# Recognition of a Tryptophan-Bearing Face on a Restriction Endonuclease

Trp6 is the most distinctive residue of this site: a broad, mostly nonpolar aromatic ring carried on a loop of the target, with a single polar N–H group. The target is a bacterial restriction endonuclease, or perhaps one domain of it, from a class of enzymes that cut DNA. Near Trp6 lie target residues of mixed character. Lys10 and Glu18 carry opposite charges, Trp22 and Ile25 add nonpolar surface, and a loop through Phe46, Pro47 and Val48 offers both side chains and exposed backbone. A second helix, running from Ile131 to Arg143, completes the site.

No binding was measured for any of these designs; structures and outcomes alike are computed.

Target sequence: MRDLPWTIEKLRALPPFEFENWAVIALGGIPNKVQVGDMGLDGRIFPVGTQPADKGSMFADDWFPIQVKQTDKVGRPDIDAFQAVMEREGENGRQRGFFVAFGYSEDAKRECAAFHKRTGRIIKLLTVQEILDEEHVQKMSLRRNGS

The binder was a 94-residue minibinder that met the target mainly through its third and fourth helices. In the starting model, binder His62 lay against target Trp6, binder Asp63 paired with target Lys10, and binder Arg70 paired with target Glu18. Farther along helix 4, binder Tyr74, Gln81, Arg85 and Leu89 continued the contact toward target Val48.

Starting binder sequence: SIEKVSKMSDEELKKDVRERFSSLIEKYIDELKKKKGFDLSDIESVLFIVNRSIRDLDALYHDYLDSDKRSHLYEILAPLQLETRNYLLSLKNQ

This is the structural model for those sequences.
Amino acid sequence: MRDLPWTIEKLRALPPFEFENWAVIALGGIPNKVQVGDMGLDGRIFPVGTQPADKGSMFADDWFPIQVKQTDKVGRPDIDAFQAVMEREGENGRQRGFFVAFGYSEDAKRECAAFHKRTGRIIKLLTVQEILDEEHVQKMSLRRNGS
Amino acid sequence: SIEKVSKMSDEELKKDVRERFSSLIEKYIDELKKKKGFDLSDIESVLFIVNRSIRDLDALYHDYLDSDKRSHLYEILAPLQLETRNYLLSLKNQ
Repeated sequence: MRDLPWTIEKLRALPPFEFENWAVIALGGIPNKVQVGDMGLDGRIFPVGTQPADKGSMFADDWFPIQVKQTDKVGRPDIDAFQAVMEREGENGRQRGFFVAFGYSEDAKRECAAFHKRTGRIIKLLTVQEILDEEHVQKMSLRRNGS
Repeated sequence: SIEKVSKMSDEELKKDVRERFSSLIEKYIDELKKKKGFDLSDIESVLFIVNRSIRDLDALYHDYLDSDKRSHLYEILAPLQLETRNYLLSLKNQ
């Protein structure tokens, strides 16, 4: 049988670009087409409630950035870079974003909390194992305050 | 049959993906009908069906496509995910 489920071991072995695409698709997001230079984003989630035929509603106003890193330990510098992406458009920037990796340092976790206190903006840190849990994936496409 | 996707044109792959996606959607709808608490009027049920089908297709094709074709696969899957999610949710207004 060639239709094998994703495992941690298989996901660690993917080329980085393919791992990024996997993570974005697994969250229910839309991957970016290029490997570099696309605002430092690996993908975007478009929450439910946006109507495709609504010409007055733009995806950019109702989307969440996704950043992915194929590592066991995302550190403070990685979080700092994602904060810059979220803040790039000032008050029109992203208020909520998602990071995906195998694991995070305590400094990364503390910085996300400090960023929230400082700006009100949320960086949701997700592990690959949490994404493999199907119940978490459904919730990423829902519009939620303060989660 | 799945081994043949490595030789498909872009249009053949798109058609194959759409056919398999439709089959997976039907499968998961049937499975949810057997379980308590799921139906198509519920947003979380629709998201489960669509997202799970997309994840299954990603896993199915992965080992049979080279890097360029996997990139093309994601170009097919991403809009299919959004279009199908929005379509299924629109049906509950009927």

Each variant was built on the template, meaning the best design so far. A variant that the calculation favored became the next template; any other was set aside.

## 1. R85F

The replacement R85F, in binder helix 4, was strongly disfavored by the calculation, and the template stayed as it was. Arg85 had used its side chain to hydrogen-bond to the backbone of target Phe46 while resting against target Val48. With Phe85 the model found no dependable placement for the binder, so no new contacts can be read. A likely reason is that phenylalanine, though large enough to cover nonpolar surface, cannot form the hydrogen bond that arginine made.

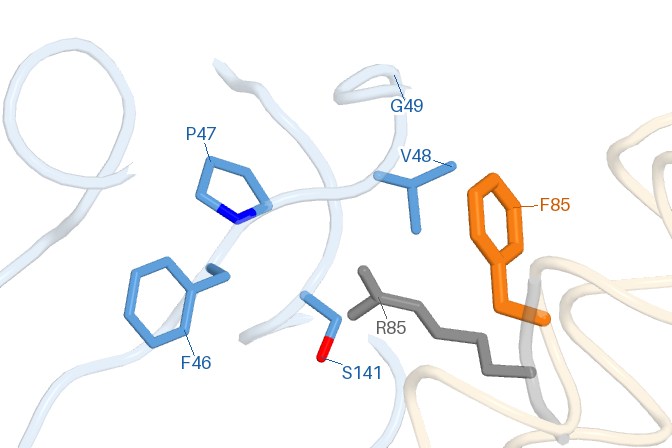
Close-up of R85F laid onto the earlier design's pose, with the old side chain in gray, the new one in orange and target residues including Phe46, Pro47 and Val48 in blue. Only one of the repeated predictions is pictured each time, with dashes for its possible hydrogen bonds; the text goes by what most predictions agree on, which may be fewer bonds.

## 2. L77V

L77V, also in helix 4, made the binder far less likely to bind, by the model. The template was kept. Leu77 had no steady contact with the target, and the variant gave no trustworthy pose to compare with it. The contacts therefore do not explain the result. The replacement removes a little nonpolar bulk, which might matter within the binder itself, but nothing here tests that.

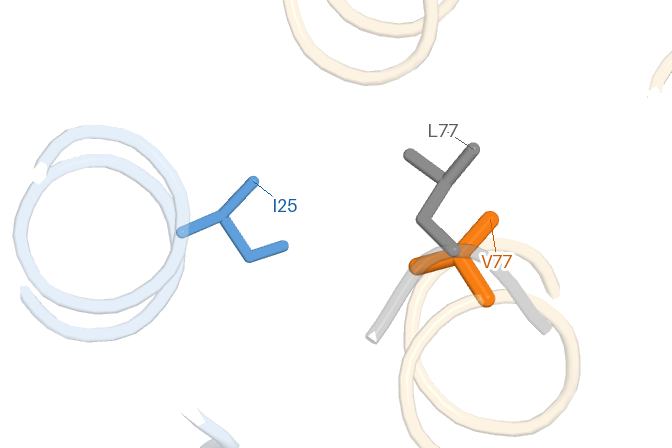
Close-up of L77V, with target Ile25 drawn.

## 3. Y74F

By the model, the variant carrying Y74F in helix 4 was more likely to bind, and it became the new template. Tyr74 had lain against target Asn21 and Ile25; Phe74 kept both and added target Pro31. Elsewhere, binder Arg55 gained a salt bridge with target Glu134 and His62 reached Lys10, while Leu47 left Val48, Arg55 left Ala26, and Gln81 lost a hydrogen bond to the backbone of Gly29. The replacement removes only a hydroxyl group, which had made no recorded hydrogen bond to the target, so the less polar ring probably suits Ile25 and Pro31 better.

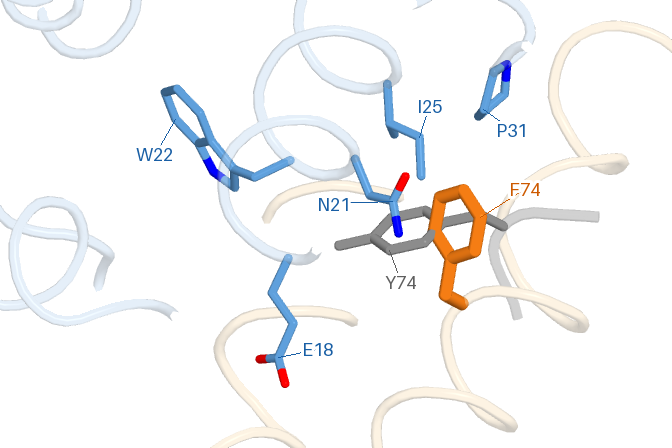
Close-up of Y74F, with target Glu18, Asn21, Trp22, Ile25 and Pro31 drawn.

## 4. L40I + F74L

Two replacements were made together, L40I in a binder loop and F74L in helix 4, and the pair was disfavored by the calculation. The template, with Phe74, was retained. Residue 40 touched target Val48 before and after. Residue 74 changed more: Phe74 had met target Asn21, Ile25 and Pro31, but Leu74 kept only Asn21. The pose also shifted, and binder Arg55 lost its salt bridge with target Glu134. Leucine is smaller than phenylalanine and lacks its ring, which may account for the lost coverage, although the two replacements were not separated.

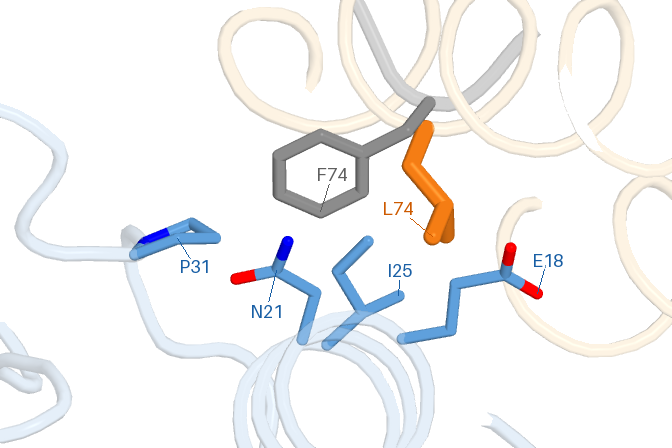
Close-up of F74L, with target Glu18, Asn21, Ile25 and Pro31 drawn.

## 5. P79E

P79E, in helix 4, left the binder less likely to bind, by the model, and was not carried forward. Neither Pro79 nor Glu79 had a steady contact with the target. The pose nevertheless moved: the side chain of binder Arg55 lost its hydrogen bond to the backbone of target Ile131 and touched Ala26 instead, while Gln81 gave up its contact with Gly28 and bonded to the backbone of Gly29. These are changes at a distance, and the contacts do not show why residue 79 should cause them.

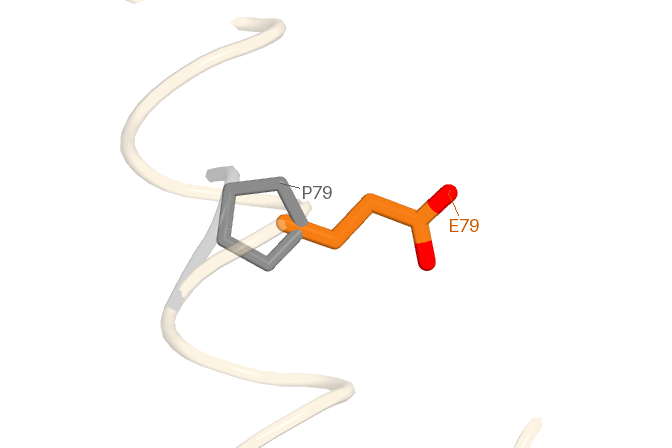
Close-up of P79E, where no target residue is close enough to be drawn.

## 6. H62Y

The single replacement H62Y, in helix 3, was strongly disfavored by the calculation, so His62 remained in the template. His62 had touched target Trp6 and Lys10; Tyr62 kept Trp6 but lost Lys10. The whole pose shifted as well. Binder Ala59 moved from Trp6 to Pro5, Phe74 picked up Trp22, and Arg55 lost its hydrogen bond to the backbone of Ile131. Because so much moved at once, the result speaks against this variant in this setting, not against tyrosine's chemistry in general.

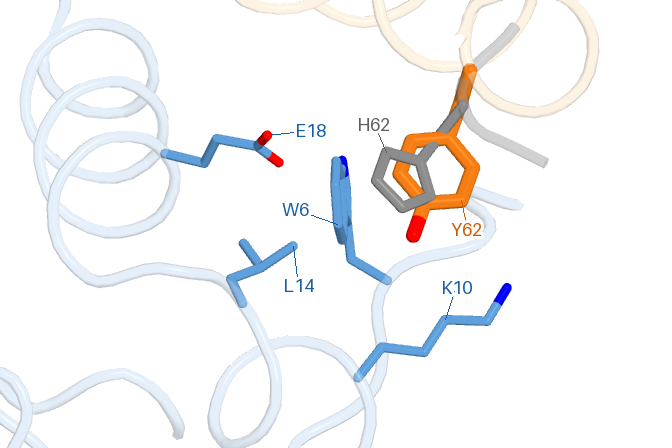
Close-up of H62Y, with target Trp6, Lys10, Leu14 and Glu18 drawn.

## 7. A78T

A78T, in helix 4, was disfavored by the calculation, and Ala78 stayed. The local contact was unchanged on paper, since both alanine and threonine lay against target Pro31. The differences came from elsewhere: binder Arg52 lost its salt bridge with target Glu134, and Arg55 exchanged its partner Glu134 for Glu135 while losing its bond to the backbone of Ile131. Threonine is bulkier than alanine, and that extra size may have nudged the helices into the less favorable pose.

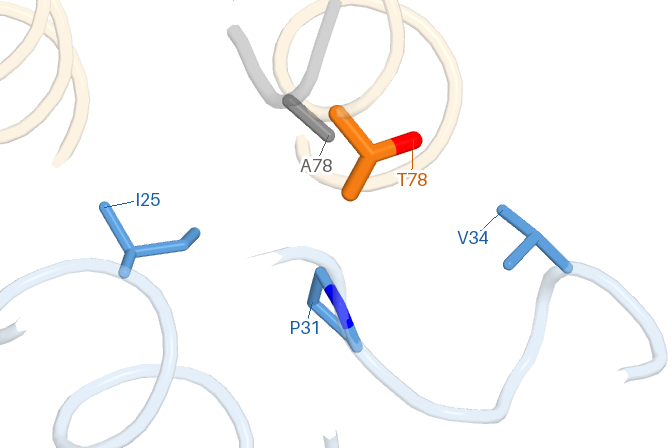
Close-up of A78T, with target Ile25, Pro31 and Val34 drawn.

## 8. E44K + R70E

This variant reversed two charges, with E44K in helix 3 and R70E in helix 4, and became far less likely to bind, by the model. Neither replacement was kept. Glu44 had rested against target Val48, and Arg70 had formed a salt bridge with target Glu18. No reliable pose emerged for the variant. Placing Glu70 where Arg70 had faced Glu18 would set two negative charges against each other, a plausible source of trouble, but the contribution of E44K cannot be told apart here.

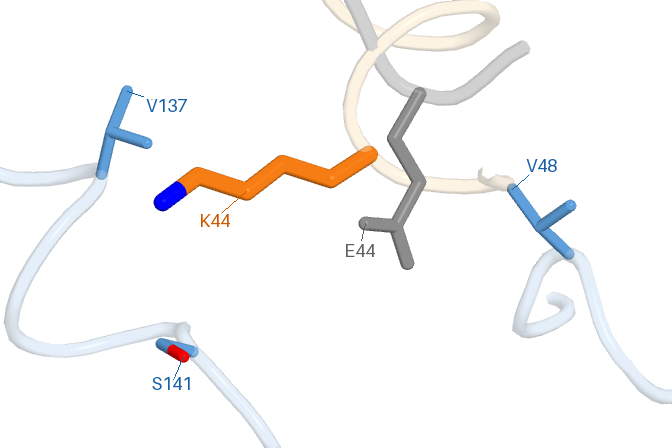
Close-up of E44K laid onto the earlier design's pose, with target Val48, Val137 and Ser141 drawn.

## 9. R70V

R70V, made alone, was strongly disfavored by the calculation, and Arg70 was retained. As in the previous comparison, the template's Arg70 both touched and paired with target Glu18, and again the model could not place the variant with confidence. Valine is uncharged and short, so it cannot form that salt bridge. The most economical inference is that Glu18 calls for a positive partner.

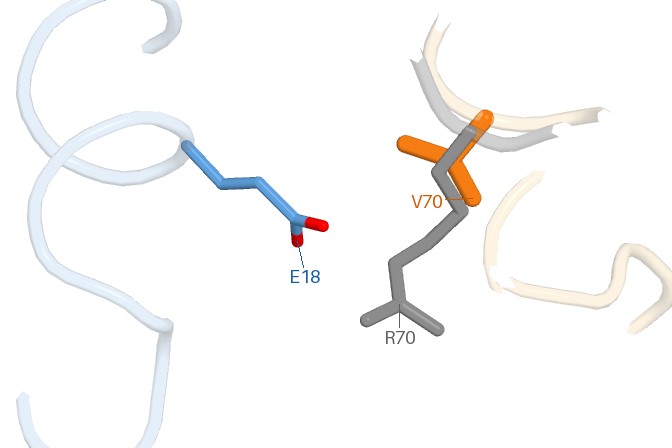
Close-up of R70V, with target Glu18 drawn.

## 10. D58M

With D58M, in helix 3, the binder was more likely to bind, by the model, and the variant became the template, now carrying Phe74 and Met58. Asp58 had touched only target Trp6. Met58 kept that contact and added Trp22, Ile25 and Ala26. Binder Leu47 also reached target Val137, and the side chains of Arg55 and Asn86 gained hydrogen bonds to the backbone of Leu132 and Thr50, respectively; Arg70 no longer lay against Glu18. A long, nonpolar side chain probably suits this largely nonpolar cluster better than a short, charged one.

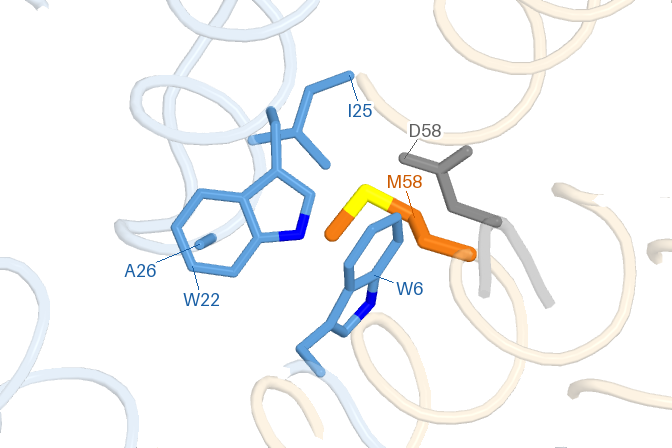
Close-up of D58M, with target Trp6, Trp22, Ile25 and Ala26 drawn.

## 11. M58V + R85L

M58V in helix 3 and R85L in helix 4, taken together, were strongly disfavored by the calculation, and both original residues stayed. Met58 had spanned target Trp6, Trp22, Ile25 and Ala26, while the Arg85 side chain had hydrogen-bonded to the backbone of Phe46 and Pro47. The variant gave no pose worth interpreting. Leucine cannot replace those hydrogen bonds, which agrees with the earlier result for R85F; valine's shorter reach may have added to the loss, but the pair leaves that open.

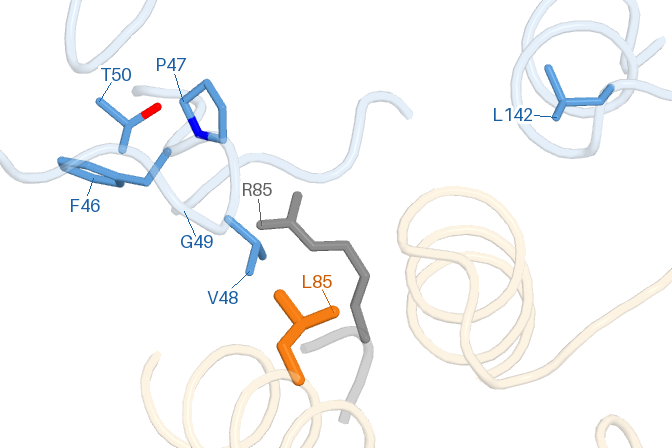
Close-up of R85L, with target residues including Phe46, Pro47, Val48 and Leu142 drawn.

## 12. L89M

The calculation made almost no distinction between L89M, near the end of helix 4, and the template, which was left unchanged. Both Leu89 and Met89 lay against target Val48. Around them, binder Arg85 gained a contact with Val48, while Leu82 lost one with Phe46. Leucine and methionine are both nonpolar and similar in size, which probably explains why either served.

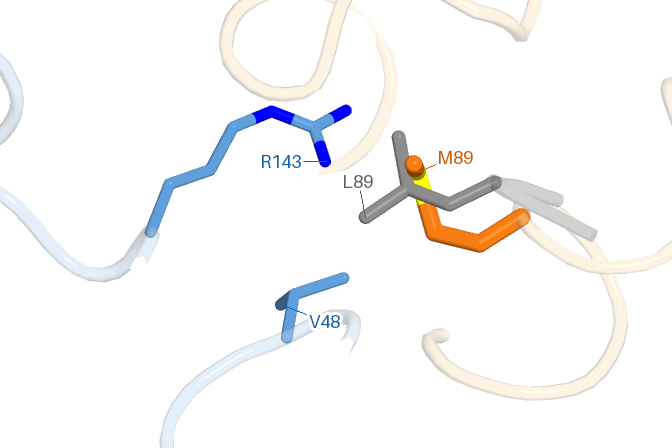
Close-up of L89M, with target Val48 and Arg143 drawn.

## 13. F21L + H62Y

F21L in helix 2 and H62Y in helix 3 entered together, and the pair was favored by the calculation. Both were carried forward, joining Phe74 and Met58. Residue 21 had no steady target contact in either form. His62 had touched target Trp6 and Lys10; Tyr62 kept both, added Leu14 and Glu18, and hydrogen-bonded to Glu18. Binder Asn51 also gained a side-chain bond to the backbone of Ala26, while Asn86 lost its bond to the backbone of Thr50. Tyrosine's combination of ring and hydroxyl suits such mixed surroundings. Yet H62Y alone had fared badly before Met58 was present, so the benefit may depend on Met58, on Leu21 or on both.

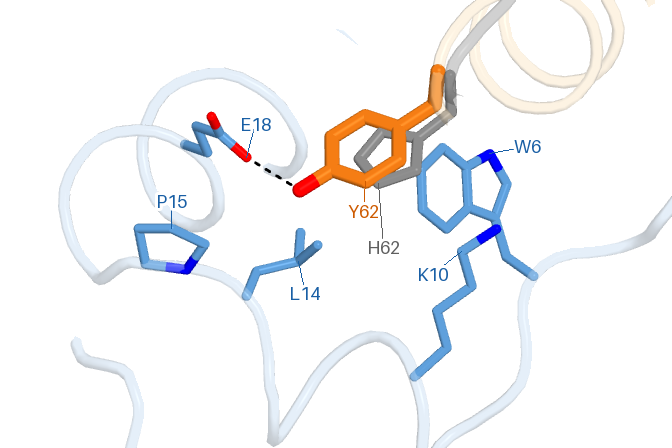
Close-up of H62Y, with target Trp6, Lys10, Leu14, Pro15 and Glu18 drawn.

## 14. L89M

L89M was tried again, now on the template with Leu21 and Tyr62, and the predicted binding was once more about level. Leu89 was kept. The contact with target Val48 was the same for both side chains, and no other contact changed. As before, two nonpolar residues of similar size appear interchangeable here.

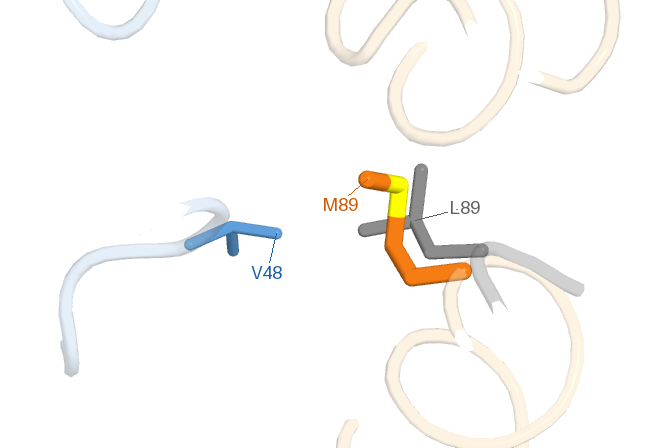
Close-up of L89M in the later template, with target Val48 drawn.

## 15. M58E

M58E, in helix 3, made the binder far less likely to bind, by the model, and Met58 was retained. Met58 had covered target Trp6, Trp22 and Ile25. Glu58 hydrogen-bonded to both tryptophans but lay against Trp6 alone. Binder Ser67 gained a hydrogen bond to Glu18, whereas Asn51 lost its bonds to the backbone of Ala26 and to His136. The new polar contacts evidently did not compensate in the calculation, perhaps because a negative charge is poorly suited to this nonpolar cluster.

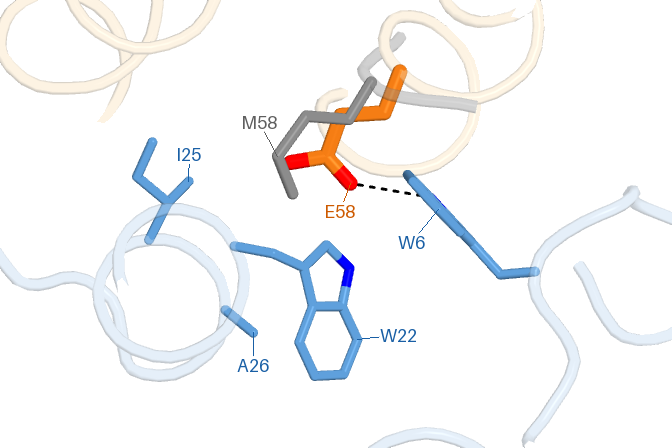
Close-up of M58E, with target Trp6, Trp22, Ile25 and Ala26 drawn.

## 16. Q81R + R85Q

Two helix 4 replacements, Q81R and R85Q, were strongly disfavored by the calculation as a pair, and neither was kept. Arg81 preserved what Gln81 had done, bonding to the backbone of target Ile25 and touching Gly28. Gln85 did not match Arg85: the hydrogen bonds to the backbone of Phe46 and Pro47 vanished, and only a marginal contact with Val48 remained. Glutamine is polar but shorter than arginine, so reach may be the difficulty. Binder Asn51 and Arg55 lost contacts too, and the pair does not isolate residue 85.

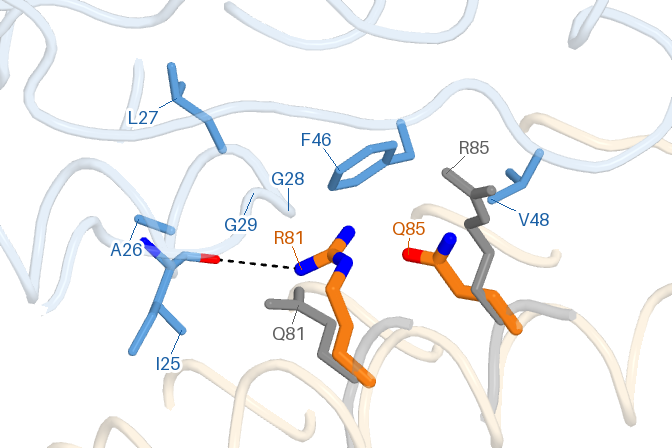
Close-up of Q81R and R85Q, with target residues including Ile25, Gly28, Phe46 and Val48 drawn.

## 17. S41D + L82I

S41D in a loop and L82I in helix 4 together left the binder less likely to bind, by the model, and the template stood. Residue 41 had no steady target contact before or after. Leu82 had lain against target Phe46, whereas Ile82 touched Ile30 instead. Elsewhere, binder Ile43 lost Arg143, Leu47 lost Val137 and Asn51 lost His136. Leucine and isoleucine match in size and polarity, so side-chain shape may matter here, but the effect of S41D was not separated.

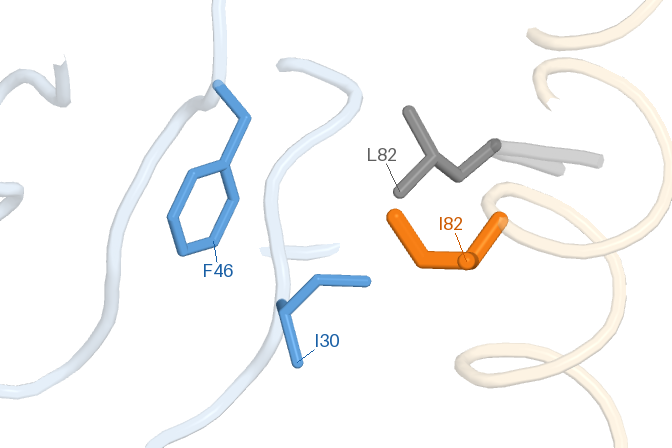
Close-up of L82I, with target Ile30 and Phe46 drawn.

## The final design

The best design was the template reached with F21L + H62Y. It differed from the start by F21L, D58M, H62Y and Y74F, and was far more likely to bind than the starting design, by the model.

Final binder sequence: SIEKVSKMSDEELKKDVRERLSSLIEKYIDELKKKKGFDLSDIESVLFIVNRSIRDLMALYYDYLDSDKRSHLFEILAPLQLETRNYLLSLKNQ

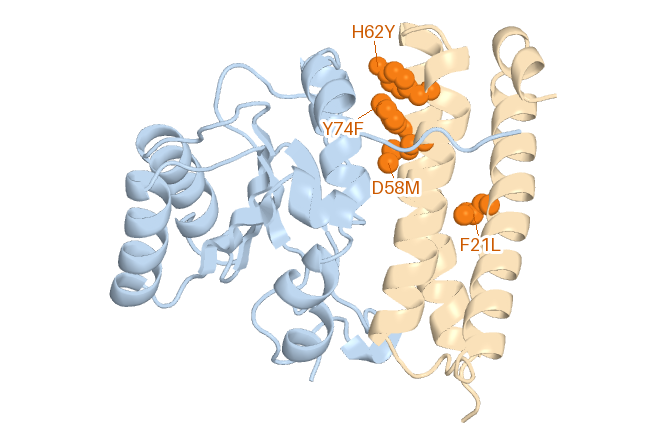
The whole final complex, with the target in pale blue, the binder in pale orange and the side chains that differ from the start as orange spheres.

## What this target wants from a binder

The predictions favor a binder that treats this face as three neighboring regions. Around target Trp6, Trp22 and Ile25, position 58 is best served by a long, nonpolar side chain: methionine was preferred to aspartate and glutamate, while valine was tested only alongside another replacement. Nearby, phenylalanine at position 74 was favored over tyrosine, and leucine did worse in a paired variant.

Around target Glu18, position 70 needs a positive charge; losing it was heavily disfavored. Tyrosine at position 62 can join Trp6, Lys10 and Glu18, but its benefit appeared only in a changed setting and should be tested in context.

Along the Phe46–Val48 loop, position 85 favors arginine, whose side chain bonds to exposed backbone. Phenylalanine failed there alone, and leucine and glutamine failed in pairs. Position 89 needs only a nonpolar side chain of moderate size, while leucine at 82 has tentative support.

What to avoid is an acid at position 58, a neutral or negative residue at 70, and added bulk at 78. Leu77 and Pro79 are also best left alone, although their contacts do not say why. Binder Asn51, Arg55 and Asp63 make prominent predicted contacts but were never replaced, so their importance remains untested.